Interviewer: One aspartate on a helix of the target, the gammaproteobacterial mRNA interferase YafO, draws a cluster of hydrogen bonds from a nanobody loop.

The target sequence is: MEVKVFTSSLIRDTMPDSELANLVSEFREYKKSGNAPLLFGRDASYNRPDAVLKADMHHIHLRGNEKWTLKIVQFRRLSNLHLIYCRGFMNPNAYLLIAVIDRAHERARNINFMLDMAEIAENFRSKV

The starting nanobody is: EVQLVESGGGVVQPGGSLRLSCAASGFPFSSYAMSWVRQAPGKGPEWVSSILGRQGSTLYADSVKGRFTISRDNSKNTLYLQMNSLRPEDTALYYCAKETFSPDTGFAYSSQGTLVTVSS

Predicted structure:
């Protein structure tokens, strides 16, 4: 099963090319195998508001400066540095990496920010 | 056809201000994230700022935070960059760019940009 990974202009603009290439590679392998690398922590959907849920918005906690090890179950690996992503609508094996955000718990409480992220996801999902 | 036309560049002294404009057509402007990117002589492109879709969330490069303000007027399909406290290192050709998804393409740049020169 082929996993296809797309990137938004936003993530390409705000992240160095080499870091993004590594993130894409890690993400592709993670979705293909189901095995979370050290970089990836909790992987969860955003459940509110309905527009964000409908846009299939998800986030992965990224290790950043955290000290977790592979001994910690993925679900318990928590950070304030999140990769926001979604899946394609017509192609469930396609993914869009939207942005890496810091202070992620604070930003997730900002409804306007989250609706803007969901709009990026919907623009992708209308084509894929 | 997506078209982006920048204007408002010019020559200013350090500490001065300029307001750049980007007239957009050929796509539903209000629903797409827009960015300003600049390219100084002999250097690669550098992202400056983005404004997200209809809610208008903004993001800035550290080098311009507090000095530059991105905004949009969806009724005029126009993107703006207010640049204050300009420094010689802000000298560059400034482009606006529309949101894209790779592997399709990189940025959708206009062919021209608008030149900002900050010098005594």
């Amino acid at each position: 099963m082929e996993v296809k990974v797309f990137t938004s202009s936003l993530i390409r603009d705000t992240m160095p090319d080499s870091e993004l290439a590594n993130l894409v590679s890690e993400f592709r392998e993670y979705k293909k195998s189901g095995n979370a690398p050290l970089l990836f922590g909790r992987d969860a959907s955003y459940n509110r508001p309905d527009a964000v849920l409908k846009a299939d918005m998800h986030h992965i906690h990224l290790r950043g400066n955290e000290k977790w090890t592979l001994k910690i179950v993925q679900f318990r690996r928590l950070s304030n540095l999140h990769l926001i992503y979604c899946r394609g609508f017509m192609n469930p094996n396609a993914y869009l990496l939207i942005a890496v955000i810091d202070r992620a718990h604070e930003r997730a409480r900002n409804i306007n920010f989250m609706l803007d992220m969901a709009e990026i996801a919907e623009n992708f999902r209308s084509k894929v | 056809e997506v078209q982006l036309v920048e204007s408002g560049g010019g020559v200013v002294q350090p500490g001065g201000s300029l307001r750049l404009s980007c007239a957009a057509s050929g796509f539903p402007f209000s629903s797409y994230a827009m960015s300003w990117v600049r390219q100084a002589p002999g250097k690669g492109p550098e992202w400056v700022s983005s404004i997200l879709g209809r809610q208008g969330s903004t993001l800035y490069a550290d080098s311009v935070k507090g000095r530059f303000t991105i905004s949009r007027d969806n009724s005029k399909n126009t993107l703006y960059l207010q640049m204050n406290s300009l420094r010689p290192e802000d000298t560059a050709l400034y482009y606006c760019a529309k949101e894209t998804f790779s592997p399709d393409t990189g940025f959708a740049y206009s062919s021209q940009g608008t030149l900002v020169t900050v010098s005594s």

What kind of evidence do we have?

Designer: Every structure and outcome is a prediction, with no measured affinity behind it. Numbering runs sequentially along each chain.

Interviewer: Take L52I with G53A. The binder's Leu52 rests against that aspartate, Asp116, while Gly53 grazes it and the target's Glu119.

Designer: This design underperforms the start in silico by a wide margin. It has no reliable pose, so I can only infer that the loop poorly accommodates the altered branching or added bulk.

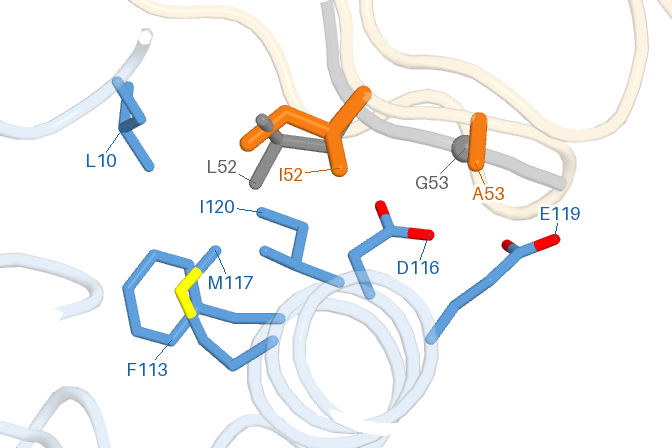
L52I and G53A near Asp116 and Glu119, with old side chains gray, new ones orange and target residues blue. Only one of the repeated predictions is pictured each time, with dashes for its possible hydrogen bonds; a bond that most other predictions lack is treated as absent in the text.

Interviewer: What about S30G and L59K? Ser30 brushes the target's Glu119, and Leu59 lies against its Leu10.

Designer: The pair badly underperforms, with no dependable placement. Putting a charge against the target's leucine probably spoils a hydrophobic contact.

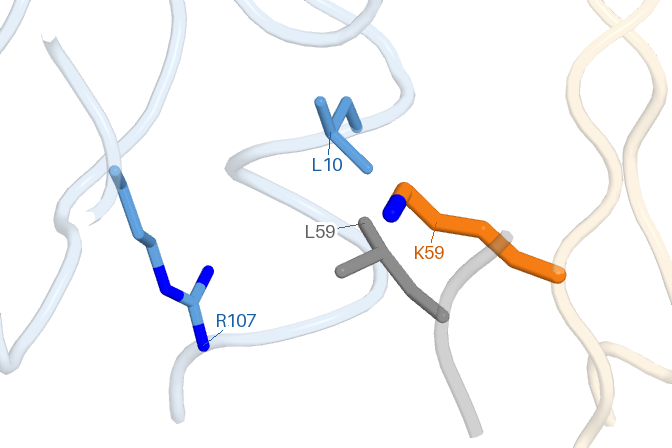
L59K beside target Leu10 and Arg107.

Interviewer: And Q55S with S57T? Gln55 lies across target Asn112, Leu115 and Asp116, and both old residues hydrogen-bond to Asp116.

Designer: That also underperforms severely. The pose is uncertain; losing glutamine's reach along the helix may contribute, but the two replacements cannot be separated here.

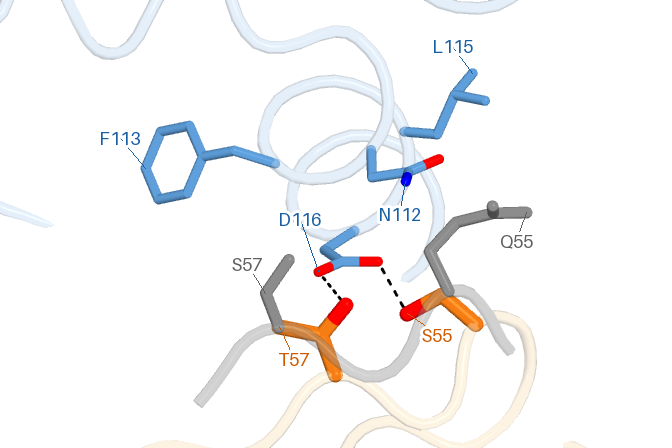
Q55S and S57T by target Asn112, Leu115 and Asp116.

Interviewer: Consider L52D and F101H. Leu52 meets target Asp116, and Phe101 nestles among YafO's Ser8, Leu96, Ile120, Asn123 and Phe124.

Designer: The start far outperforms this design in silico. No trustworthy pose emerges. Plausibly the new aspartate repels Asp116, and histidine is too polar for that largely hydrophobic pocket.

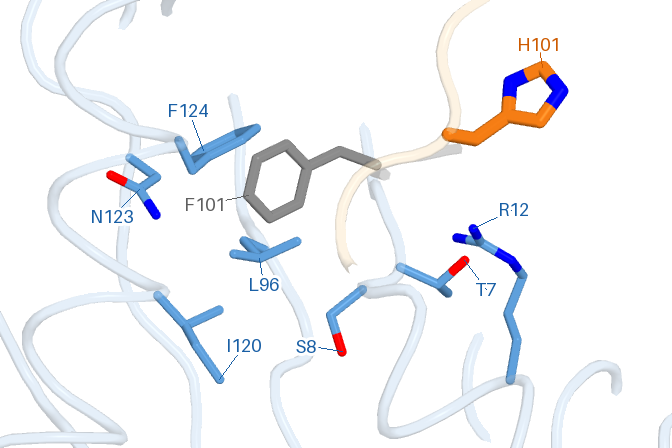
F101H laid onto the earlier pose, among target Leu96, Ile120 and Phe124.

Interviewer: How do R54Y and G56A fare? Arg54 and Gly56 make backbone hydrogen bonds to target Glu119 and Asp116, respectively.

Designer: They underperform. Both bonds survive and the tyrosine leans on Glu119, but binder Thr100 loses a hydrogen bond to target Ser9. Removing a positive charge near these acidic residues may be the cost.

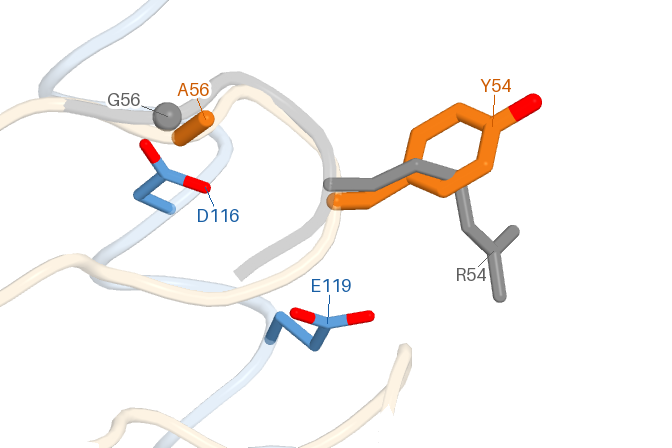
R54Y and G56A with target Asp116 and Glu119.

Interviewer: Now T100Q and F101N. Thr100 hydrogen-bonds to the target's Ser9 and Arg12, and Phe101 fills the pocket.

Designer: The design underperforms heavily in silico, and its placement is unresolved. Asparagine probably fills the pocket poorly, while glutamine may be too long to reproduce threonine's bonds.

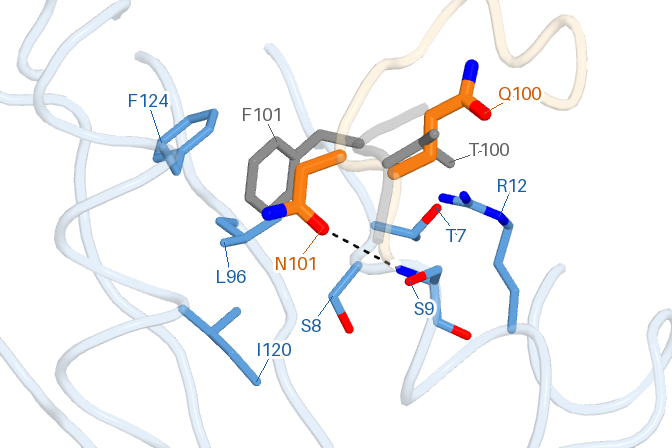
T100Q and F101N near target Ser9, Arg12, Ile120 and Phe124.

Interviewer: What of R54L with S102R? Arg54 bonds to target Glu119, while Ser102 pairs backbones with target Thr7 and touches Arg12.

Designer: This one underperforms the start. Leucine adds contacts with target Leu115 and Asp116, and the Thr7 pairing holds. However, the new arginine sits near Arg12, so repulsion there, or the charge lost at 54, may outweigh the gains.

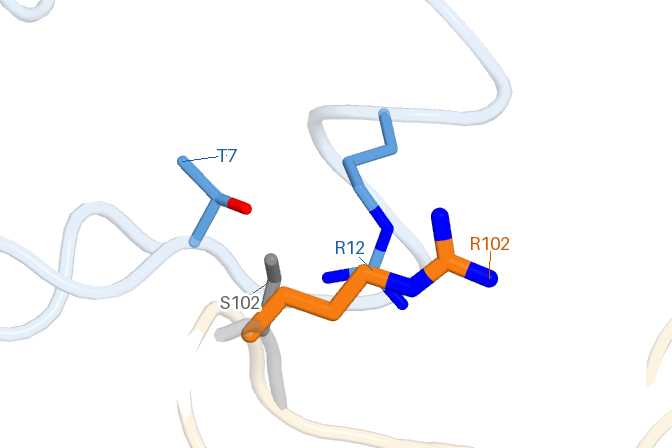
S102R beside target Thr7 and Arg12.

Interviewer: G106K and F107P replace binder residues that have no steady contact with the target. What happens?

Designer: Together they outperform the start in silico, giving a new running best. Neither new residue holds a contact, and binder Thr100 loses a bond to target Ser9, so the contacts don't explain it. Perhaps the loop becomes less flexible.

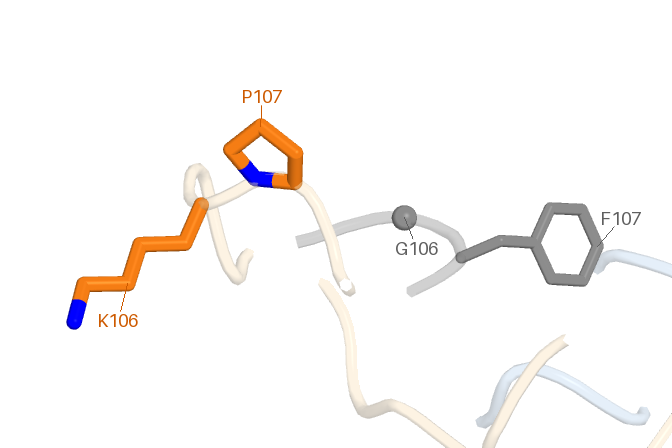
G106K and F107P, with the old binder laid onto the new pose and no target residue close enough to draw.

Interviewer: On that background, take S31T and L59S. Ser31's backbone bonds to target Asn123, and Leu59 covers target Leu10.

Designer: The running best outperforms it by far. Threonine keeps the bond and reaches target Glu119, but serine leaves Leu10, and binder Phe101 loses target Ser8. This again suggests that position 59 needs a hydrophobic side chain.

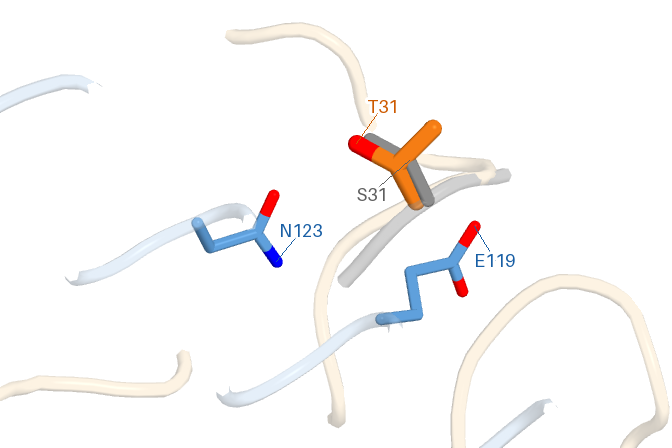
S31T with target Glu119 and Asn123.

Interviewer: And S30D with G53N? Both old residues only skim the target's Glu119.

Designer: They underperform sharply. Asp30 makes no lasting contact, while Asn53 presses against Glu119. Binder Arg54 loses its bond to Glu119, and binder Glu99 its bond to target Asn123. A side chain at 53 may crowd the loop.

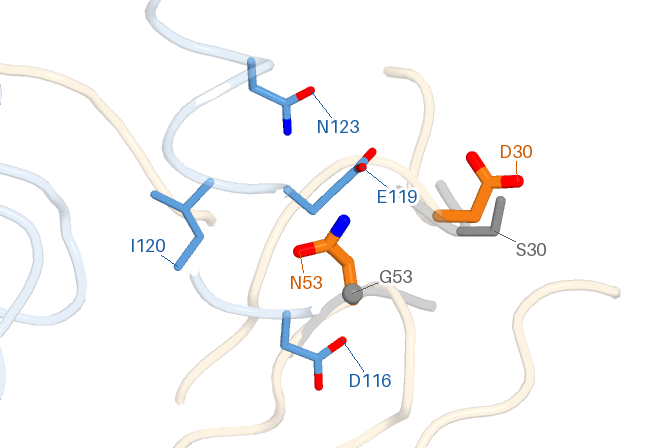
S30D and G53N near target Asp116, Glu119 and Asn123.

Interviewer: Next come Y32I and S57T. Tyr32 leans on target Asn123; Ser57 touches target Phe113 and hydrogen-bonds to Asp116.

Designer: This design outperforms the running best in silico, and both replacements carry forward. Ile32 hardly reaches Asn123, while Thr57 keeps the Asp116 bonds. Binder Ser35, Leu52 and Arg54 gain contacts with target Asp13, Leu10 and Asp116, respectively, though Glu99 and Phe101 lose some. The benefit may come from subtle reseating.

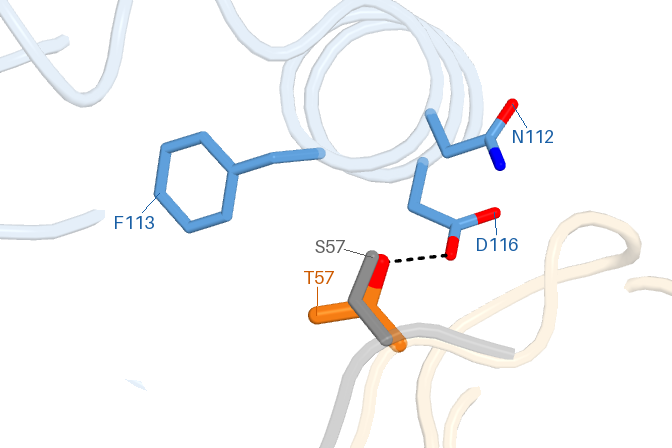
S57T beside target Asn112, Phe113 and Asp116.

Interviewer: What about S30G and D104T? Neither binder residue now touches the target consistently.

Designer: The pair outperforms the running best and takes its place. Gly30 stays out of contact, but Thr104 gains a backbone hydrogen bond to target Thr7, and neighbouring Thr105 meets target Leu20. That loop may fit more closely, though neither replacement is tested alone.

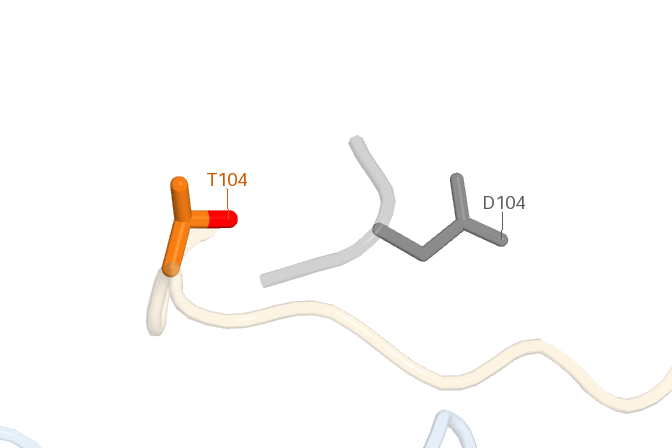
D104T, with the old binder laid onto the new pose and no target residue within drawing range.

Interviewer: Then S31N and G56A, where the old backbones bond to target Asn123 and Asp116?

Designer: In silico it is roughly a tie, so the running best stays. Both bonds persist, presumably because they depend little on the side chains.

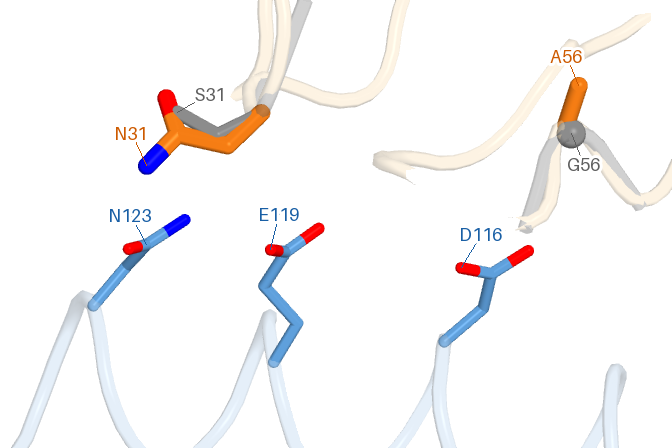
S31N and G56A with target Asp116, Glu119 and Asn123.

Interviewer: Consider S102D and T105N. Ser102 pairs with the target's strand at Thr7, and Thr105 rests on its Leu20 and Val24.

Designer: This design underperforms. Asp102 loses the pairing, Asn105 contacts target Arg12 instead, and binder Thr104 lets go of Thr7. Both the strand pairing and the small hydrophobic patch may matter.

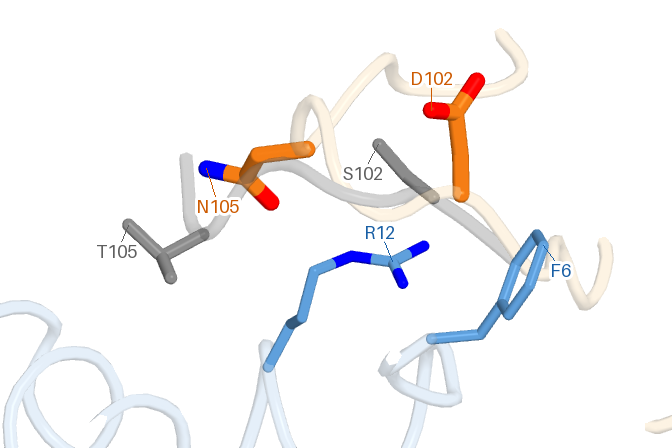
S102D and T105N near target Phe6 and Arg12, with the old binder laid onto the new pose.

Interviewer: How about Q55N and P103R? Gln55 spans target Asn112, Leu115 and Asp116, and Pro103 sits against target Phe6.

Designer: They underperform greatly in silico. Arginine still meets Phe6, but asparagine retains only Asn112. Shorter reach, the loss of proline's rigidity, or both could be responsible.

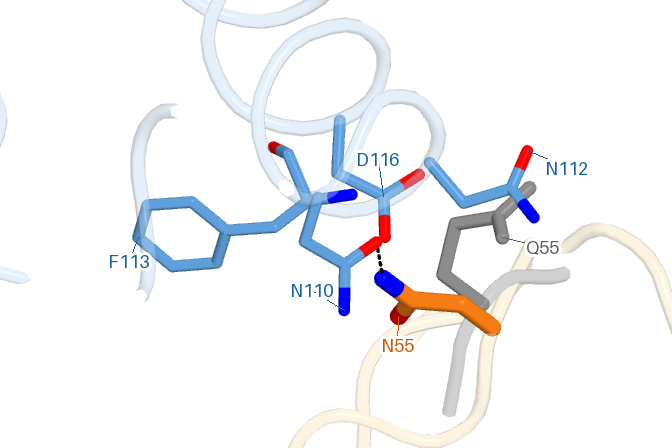
Q55N near target Asn112 and Asp116, with the old binder laid onto the new pose.

Interviewer: And R54Y with E99F? Arg54 now forms a salt bridge with target Glu119, and Glu99 hydrogen-bonds to target Asn123.

Designer: The running best far outperforms it. Tyrosine touches Glu119 without the bridge, phenylalanine finds no stable partner, and the pose shifts, breaking the backbone bonds of binder Ser31 and Gly56. Aromatic bulk seems a poor substitute for these polar interactions.

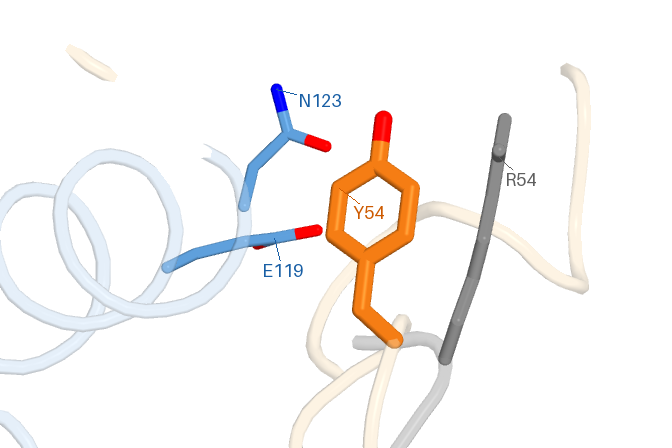
R54Y near target Glu119 and Asn123, with the old binder laid onto the new pose.

Interviewer: What of R54S and Q55S? Arg54 bridges to target Glu119, and Gln55 lies along the same helix.

Designer: That design underperforms in silico. The serines hydrogen-bond to target Glu119 and Asp116, but the salt bridge and the contact with target Leu115 disappear. Small polar groups apparently cannot replace charge and reach.

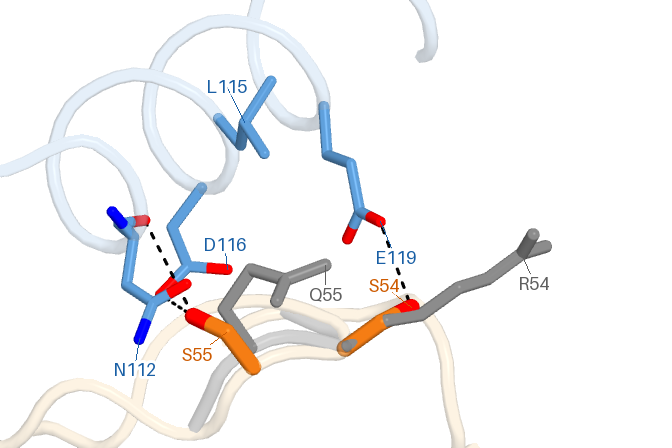
R54S and Q55S with target Asn112, Leu115, Asp116 and Glu119.

Interviewer: Which design is best overall?

Designer: The one carrying S30G, Y32I, S57T, D104T, G106K and F107P. It far outperforms the start in silico, and its interface is confidently predicted.

Its sequence is: EVQLVESGGGVVQPGGSLRLSCAASGFPFGSIAMSWVRQAPGKGPEWVSSILGRQGTTLYADSVKGRFTISRDNSKNTLYLQMNSLRPEDTALYYCAKETFSPTTKPAYSSQGTLVTVSS

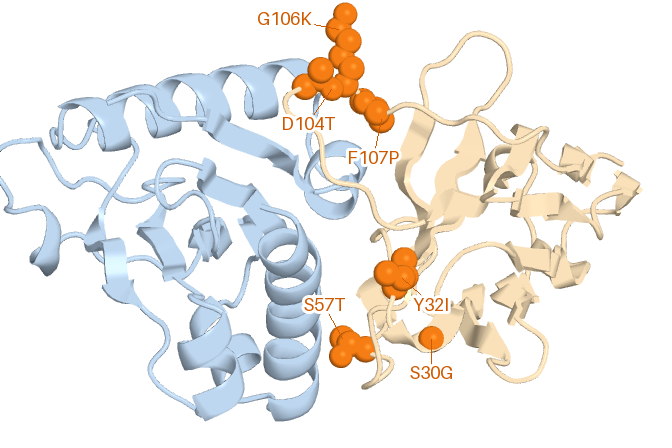
The final complex, with the target pale blue, the binder pale orange and side chains differing from the start as orange spheres.

Interviewer: So what does this target want from a binder?

Designer: Along the target helix bearing Asp116 and Glu119, the predictions favor a binder with leucine at 52, glycine at 53, positive Arg54, long polar Gln55 and a hydroxyl at 57. They favor aromatic Phe101 in the hydrophobic pocket and Leu59 against target Leu10. Binder Thr100, Ser102 and Thr104 supply hydrogen bonds around the target's strand, with Pro103 and Thr105 covering nonpolar patches.

The predictions disfavor polar replacements at hydrophobic contacts, shorter side chains at 55 and like charges facing each other. Because the replacements come in pairs, each single-position preference remains an inference.